Tuning an antibody Fv against a lytic transglycosylase domain

The target, from a lytic transglycosylase domain-containing protein of Acidithiobacillaceae: MIPLPVCETAAAIYYHEPVIILRAIAKVEGGWRGARVQDANGTADHGLMQINSVWRPVLHREGWRMHSVQWHDCASTFVGAWILRQELNQAHNFWLGVAWYQSRNPVYGVPFAHKVYRAAQEITDGSKR

The starting Fv: VH: EVQLVESGGGLVQPGRSLKLSCLASGSTISGYIMKWIRQAPGKGLEWVASISGNGGSTYYADTVKGRFTISRDNARNTLYLQMTSLRSEDTALYYCAADNTKRSRFNKEFWGPGTVVTVSS VL: EIVLTQSPTTMAASPGEKVTLNCLASSSVFYITWYQQKSGASPKLWIYGTSNLASGVPNRFSGSGSGTSYSLAISSMEAEDVATYYCLHYSEKGYWTFGAGTKLELK

Predicted structure:
Amino acid sequence: MIPLPVCETAAAIYYHEPVIILRAIAKVEGGWRGARVQDANGTADHGLMQINSVWRPVLHREGWRMHSVQWHDCASTFVGAWILRQELNQAHNFWLGVAWYQSRNPVYGVPFAHKVYRAAQEITDGSKR
Amino acid sequence: EVQLVESGGGLVQPGRSLKLSCLASGSTISGYIMKWIRQAPGKGLEWVASISGNGGSTYYADTVKGRFTISRDNARNTLYLQMTSLRSEDTALYYCAADNTKRSRFNKEFWGPGTVVTVSS
Amino acid sequence: EIVLTQSPTTMAASPGEKVTLNCLASSSVFYITWYQQKSGASPKLWIYGTSNLASGVPNRFSGSGSGTSYSLAISSMEAEDVATYYCLHYSEKGYWTFGAGTKLELK
């Protein structure tokens, strides 16, 4: 079993993302191993990184199964990092891309990005201790 | 698909009150952000008010703050706008709109056809 | 808060012409949303996140911009594009701000 911090670092390096942002996203999303949380639009969010079922067809083409994302923290972390890369590339603005990790509806995405920013600061400040 | 239909508009005198309703069908609106947008004759769009999916947060344009109250009844699948102290400037077509949910990869909105409010002596 | 100034107020274009509509924000914003409203109809979400077309929007439409200056462009005007176009900004404080709109007419 690979420790979660090792998976986070590896995913951050592979997708060219700040590791602190991946940790902050996980903290703000509040997911857990095995999580499945229903959304109002008939989709569901899975696992540690709260990966939405809308990604299922794309993930299958990329060699991932939603069951792995739901039940294995390292798979959830890598897929979450991959999703963030897709949104960063399409948004053409870092914090808009972070917002889009959760929602392209700004009523949800904008507050999410602010929470991620604050969580990243808290994690950074805690590590200085 | 969510379908929205507004009702309750009409002709009222300044200073009076009116309550608009917006009935949703095709799906529950529980969890959707709902809003009222108005458009005066020949004018542009103006946001009036919005309400969170559970009703816990409400937001108002400065032009209506203190006079209008947005509310929802998720069990009846209905959004409301209680308007008081109406002014001639409130004359408009009032639209009800629902925003897509939290995890949408497509930013999709649903709009009703609107209900006309005319404030005139 | 943020004021959105759209220009021109009215524009006429012949079929096949390139059209550019502008939206100027009073201070820097990260993105702009665009709505299309045809006469007698409810507004439709048209472009979100500055440059992403909503479902069903023809590829001849595009959005661009950054900071305070944003635009909606049509590469080749068609009769069905006759409408009023509004830009919109959503603030983190929960406020929605519309521009006054640009009315696009067929010449």

The target's site includes acidic E29 and D45, a loop through S103, R104 and N105, and helical residues such as L96, W100, P106, V107 and Y108. Numbering runs sequentially along each chain, without an antibody numbering scheme. All structures and binding effects here are computed, not measured.

The first variant is heavy-chain D99L + N100L + light-chain N52W. Heavy-chain D99 grazes target N105 and V107, heavy-chain N100 makes a backbone hydrogen bond to target N105, and light-chain N52 rests on target W100. Next to the starting design, it is predicted to bind worse. No reliable pose emerges, leaving the cause open.

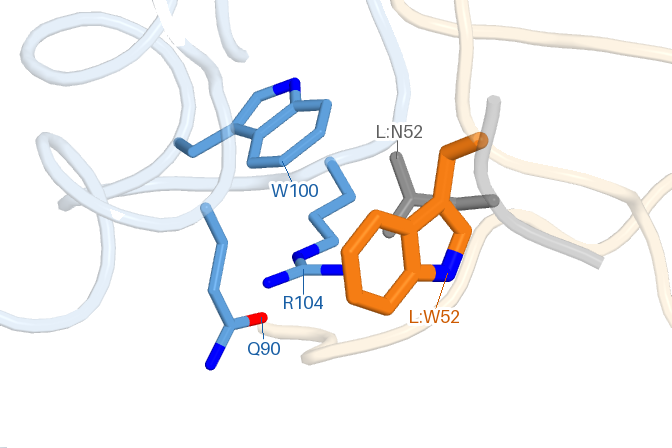
Light-chain N52W beside target Q90, W100 and R104, with the old side chain gray, the new one orange and target residues blue. Dashes in these pictures mark polar contacts in a single prediction; some don't hold up in repeat predictions, and the text doesn't count them.

In heavy-chain S104T + light-chain Y90H, the serine skims target R104 and the tyrosine lies against target P106 and V107. The pair confers diminished predicted binding. Its placement is uncertain, but the more polar histidine may suit that greasy patch less well.

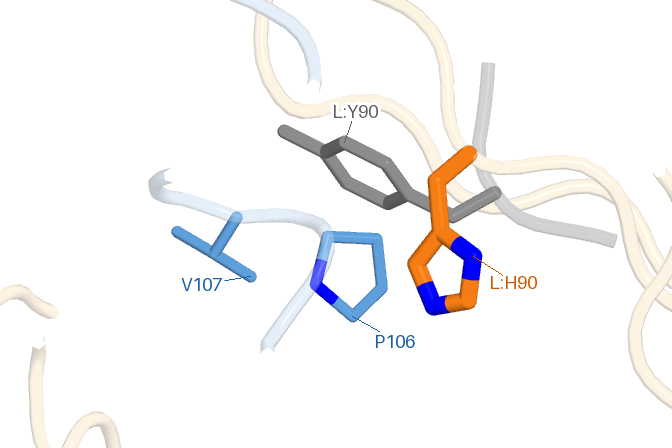
Light-chain Y90H with target P106 and V107.

Heavy-chain K102T + R103Q alters CDR-H3. The lysine lies along target Q102 and Y108, with a backbone hydrogen bond to target S103, while the arginine forms salt bridges with target E29 and D45. The substitutions badly hurt modelled binding. There is no dependable pose, though losing positive charge beside two carboxylates is a plausible cause.

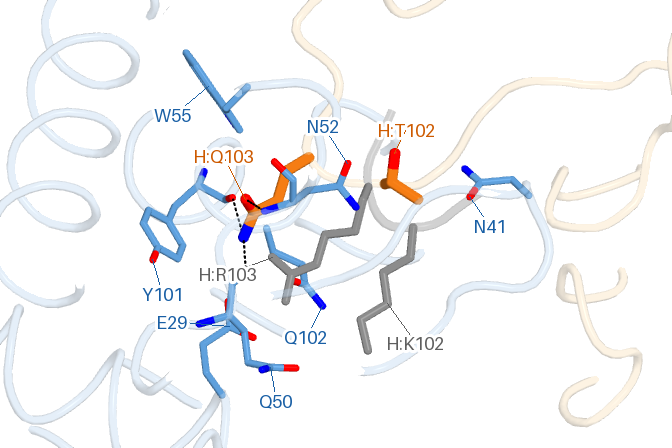
Heavy-chain K102T + R103Q near target E29, N52 and Q102.

Heavy-chain G31N + T101N replaces a glycine that brushes target A40 and Y108, and a threonine that touches target A40 and hydrogen-bonds to target N41. This is likely a setback. Heavy-chain N31 gains contact with target A40 and a backbone hydrogen bond to target Y108. Heavy-chain N101 still touches target N41 but loses the hydrogen bond, perhaps outweighing those gains.

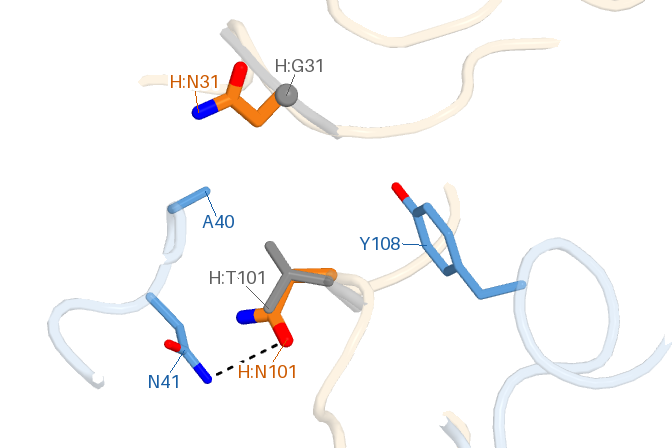
Heavy-chain G31N + T101N with target A40, N41 and Y108.

Heavy-chain D99Y + N107G revisits the aspartate and removes an asparagine that hydrogen-bonds to the backbone of target R104. Next to the starting design, it is expected to bind worse. The tyrosine only grazes target N105, and the glycine makes no lasting contact. Heavy-chain R105 also leaves target V54, and light-chain E92 loses its hydrogen bond to target H114, suggesting a wider loosening.

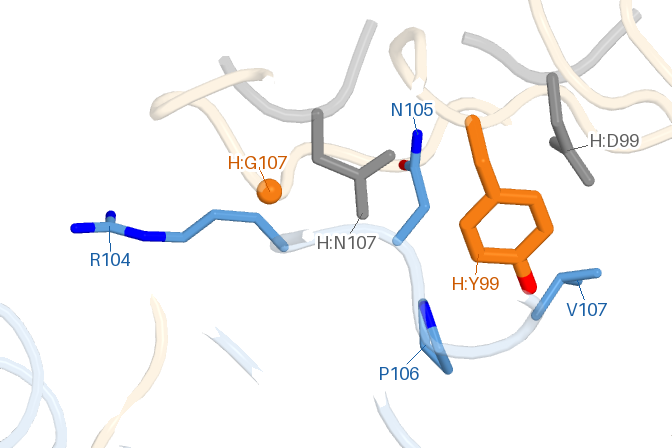
Heavy-chain D99Y + N107G beside target R104 through V107.

Heavy-chain K102N + light-chain Y48S changes the CDR-H3 lysine and a framework tyrosine that contacts target W100 and hydrogen-bonds to target R104. Computed binding diminishes. The asparagine keeps only target Y108, and the serine has no stable partner. Both probably lack the reach of the originals.

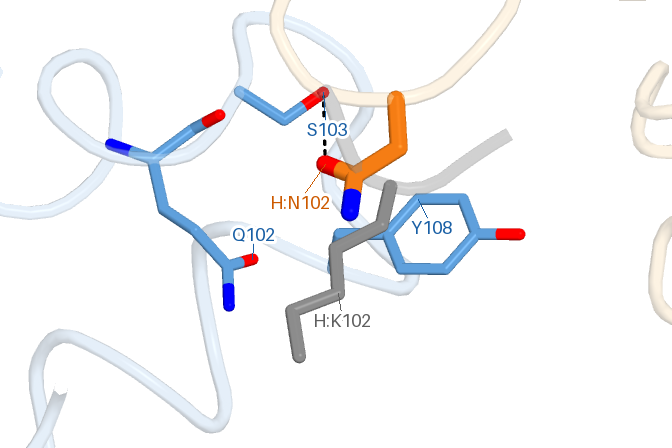
Heavy-chain K102N with target Q102, S103 and Y108.

In heavy-chain I33Y + F106V, the CDR-H1 isoleucine sits against target V107 and Y108, while the phenylalanine has no regular target contact. The pair greatly helps predicted binding and becomes the current lead. The tyrosine covers target V107 and adds a backbone hydrogen bond to target Y108, while the valine just reaches target R104. Heavy-chain D99, N100 and N107 gain contacts with target R104 or N105, so CDR-H3 may be seated better, through either substitution.

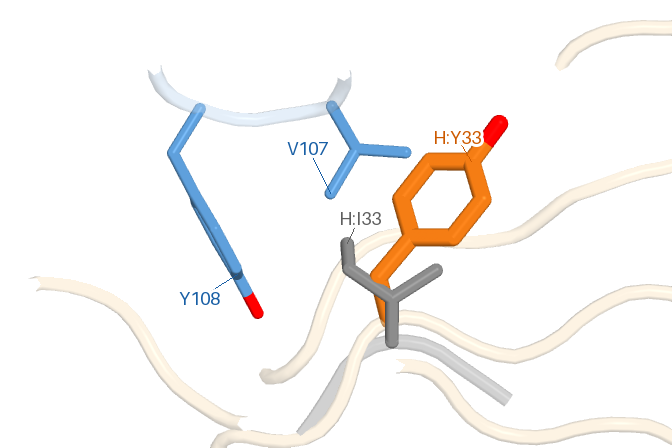
Heavy-chain I33Y with target V107 and Y108.

Heavy-chain S104E + R105G changes a serine that skims target S103 and R104, and an arginine that lies on target V54 and W55 and pairs with target E87, although it is near the like-charged target R104. This is likely a major setback. No trustworthy pose results. Glycine gives up the long side chain, and the drop in positive charge may disfavor a site with nearby acids.

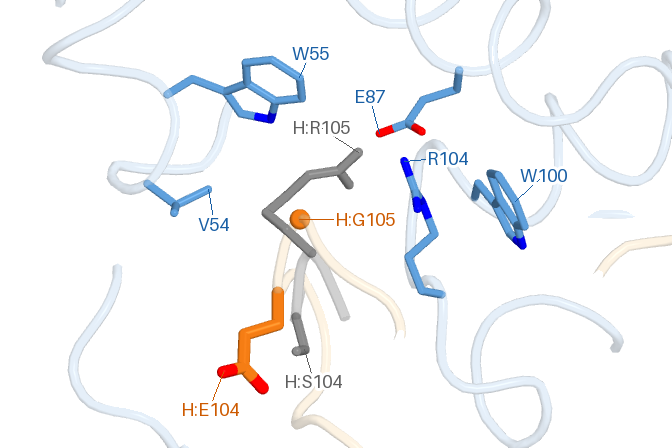
Heavy-chain S104E + R105G near target V54, W55, E87 and R104.

Next comes heavy-chain D99L + N107F + light-chain A54E. The aspartate now contacts target N105 and V107, the asparagine contacts target R104 and N105, and the alanine has no steady partner. Next to the current lead, this variant is predicted to bind better, and it takes over. Leucine keeps the aspartate's contacts, phenylalanine extends to target P106, and glutamate stays unengaged. Light-chain W96 picks up target P106 as light-chain Y31 releases it, and heavy-chain Y33 loses its hydrogen bond. Added nonpolar cover plausibly helps, though D99L also appeared in the weaker first variant and cannot be credited alone.

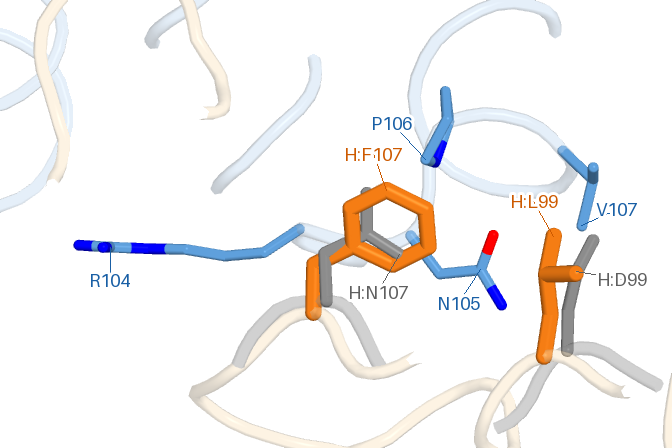
Heavy-chain D99L + N107F beside target R104 through V107.

Light-chain Y31F + Y90S alters two tyrosines, the first on target L96 and V110, the second on target P106, V107 and V110. Judged against the current lead, it confers diminished predicted binding. Phenylalanine keeps its partners and adds target P106, which serine scarcely reaches. Light-chain W96 loses that proline, and light-chain F30 its backbone hydrogen bond to target N93. The missing ring at light-chain 90 is the likelier culprit.

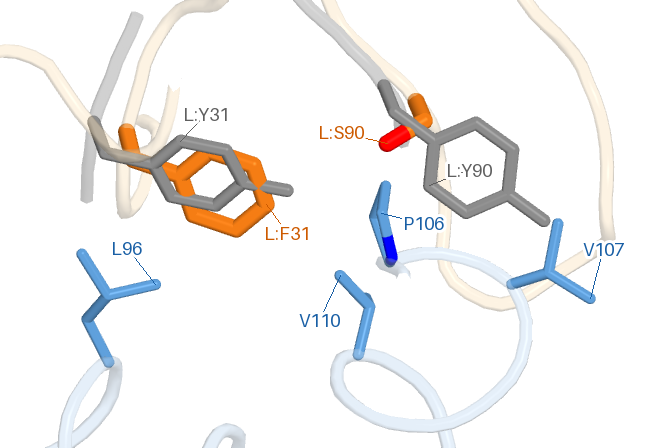
Light-chain Y31F + Y90S with target L96, P106, V107 and V110.

Heavy-chain K102M + R103K + light-chain G49I returns to the lysine on target Q102 and Y108 and the arginine bridging target E29 and D45. It also replaces a glycine lying close to target A91, L96 and W100. The combination severely hurts modelled binding, leaving no credible pose. Lysine may not reproduce arginine's broad hydrogen bonding, or isoleucine may crowd the target. Methionine's lack of charge could also matter.

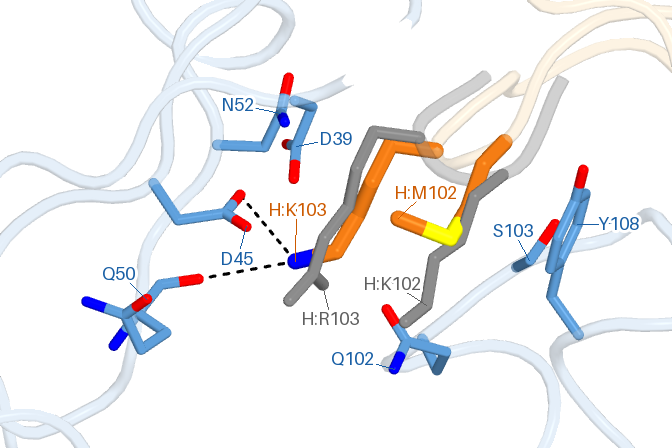
Heavy-chain K102M + R103K near target D39, D45, Q102 and Y108.

In light-chain N52T + K93S, the asparagine rests on target W100 and the lysine has no persistent contact. This is likely an improvement, and it becomes the current lead. Threonine only brushes target Q90, W100 and R104, and serine remains unengaged, so the contacts do not explain the gain.

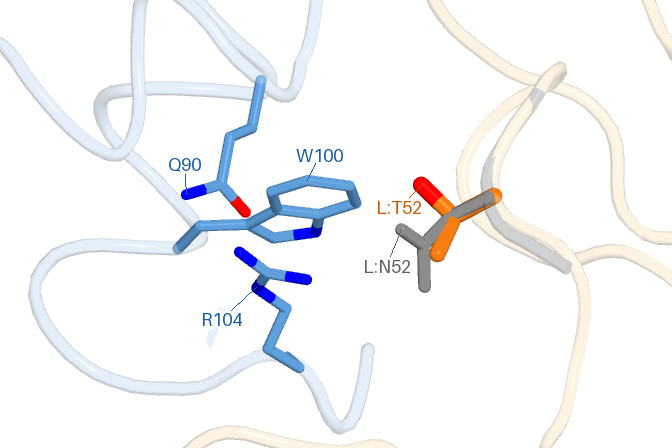
Light-chain N52T with target Q90, W100 and R104.

Heavy-chain Y33F + light-chain F30L changes the tyrosine on target V107 and a phenylalanine that lies on target W95 and L96, with a backbone hydrogen bond to target N93. The variant is expected to bind about as well as the current lead, which stays. Both new residues keep their hydrophobic partners, though that hydrogen bond goes and light-chain Y31 leaves target V110. Nonpolar contact seems to be what these positions chiefly supply.

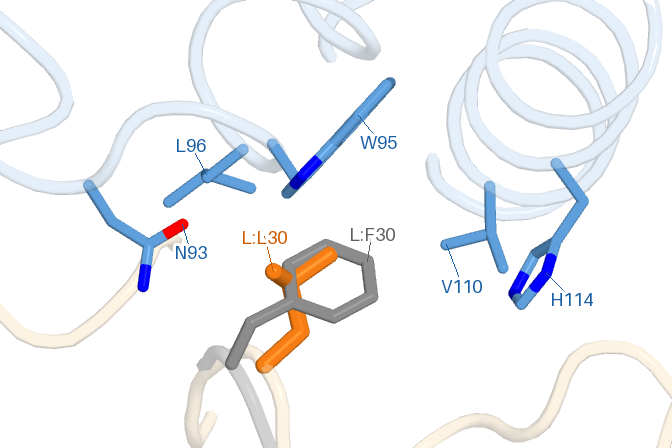
Light-chain F30L with target N93, W95 and L96.

Light-chain G49F + Y90S replaces the glycine near target L96 and W100 and the tyrosine over target P106, V107 and V110. It confers sharply diminished predicted binding, with no reliable pose. Since Y90S cost less alongside Y31F, crowding at light-chain 49 may add to the damage, as suspected with isoleucine.

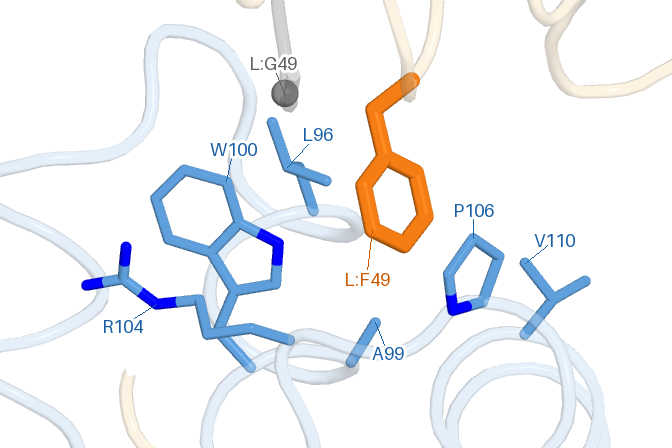
Light-chain G49F near target L96, A99 and W100.

Heavy-chain L99Q + T101P changes the leucine on target N105 and V107, and a threonine that now only grazes target N41, S103 and Y108. The pair hurts computed binding. Glutamine loses target V107, proline settles against target N41, and heavy-chain K102 loses its backbone hydrogen bond to target S103. Reduced hydrophobic contact or a proline-constrained loop could be responsible.

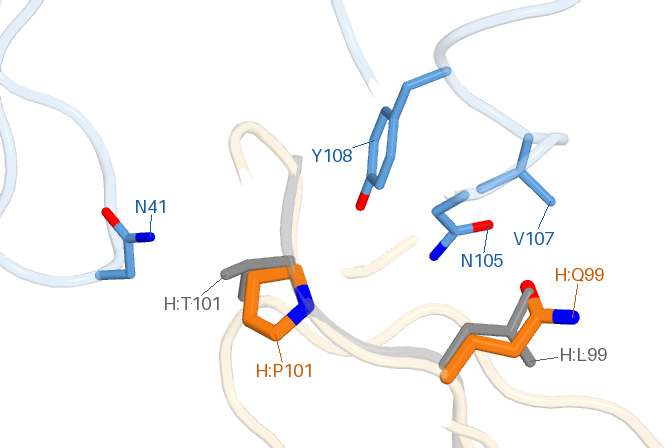
Heavy-chain L99Q + T101P with target N41, N105, V107 and Y108.

The best design carries heavy-chain I33Y + D99L + F106V + N107F and light-chain N52T + A54E + K93S. It has a confidently modelled interface and is predicted to bind far better than the start.

Its sequence: VH: EVQLVESGGGLVQPGRSLKLSCLASGSTISGYYMKWIRQAPGKGLEWVASISGNGGSTYYADTVKGRFTISRDNARNTLYLQMTSLRSEDTALYYCAALNTKRSRVFKEFWGPGTVVTVSS VL: EIVLTQSPTTMAASPGEKVTLNCLASSSVFYITWYQQKSGASPKLWIYGTSTLESGVPNRFSGSGSGTSYSLAISSMEAEDVATYYCLHYSESGYWTFGAGTKLELK

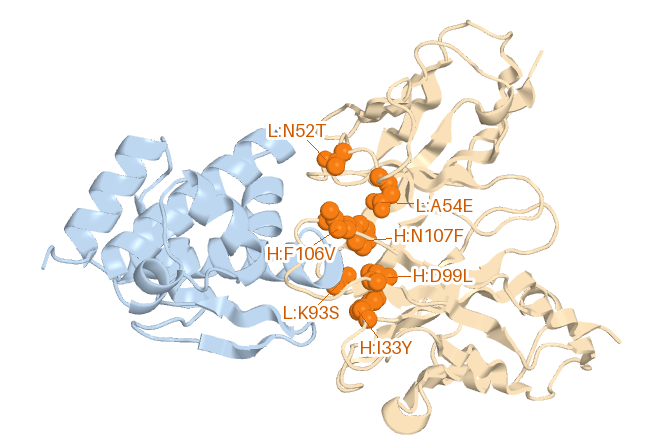
The whole final complex, with the target pale blue, the Fv pale orange and side chains that differ from the start as orange spheres.

Because the substitutions came in groups, the lessons for single positions are inferences. The predictions favor a basic CDR-H3, with heavy-chain R103 bridging target E29 and D45, heavy-chain K102 along target Q102 and Y108, and heavy-chain R105 on target V54 and W55. They also favor nonpolar cover around target P106 and V107: aromatics at heavy-chain 33 and 107, leucine at heavy-chain 99, and light-chain Y90 and W96. Target W95 and L96 accept phenylalanine or leucine at light-chain 30, while light-chain Y48 offers both a ring and a hydrogen bond to the target's W100 and R104 surface.

The modelling argues against replacing those basic residues, shrinking light-chain Y48 or Y90, putting asparagine or proline at heavy-chain 101, or adding bulk at light-chain 49 and, less certainly, 52.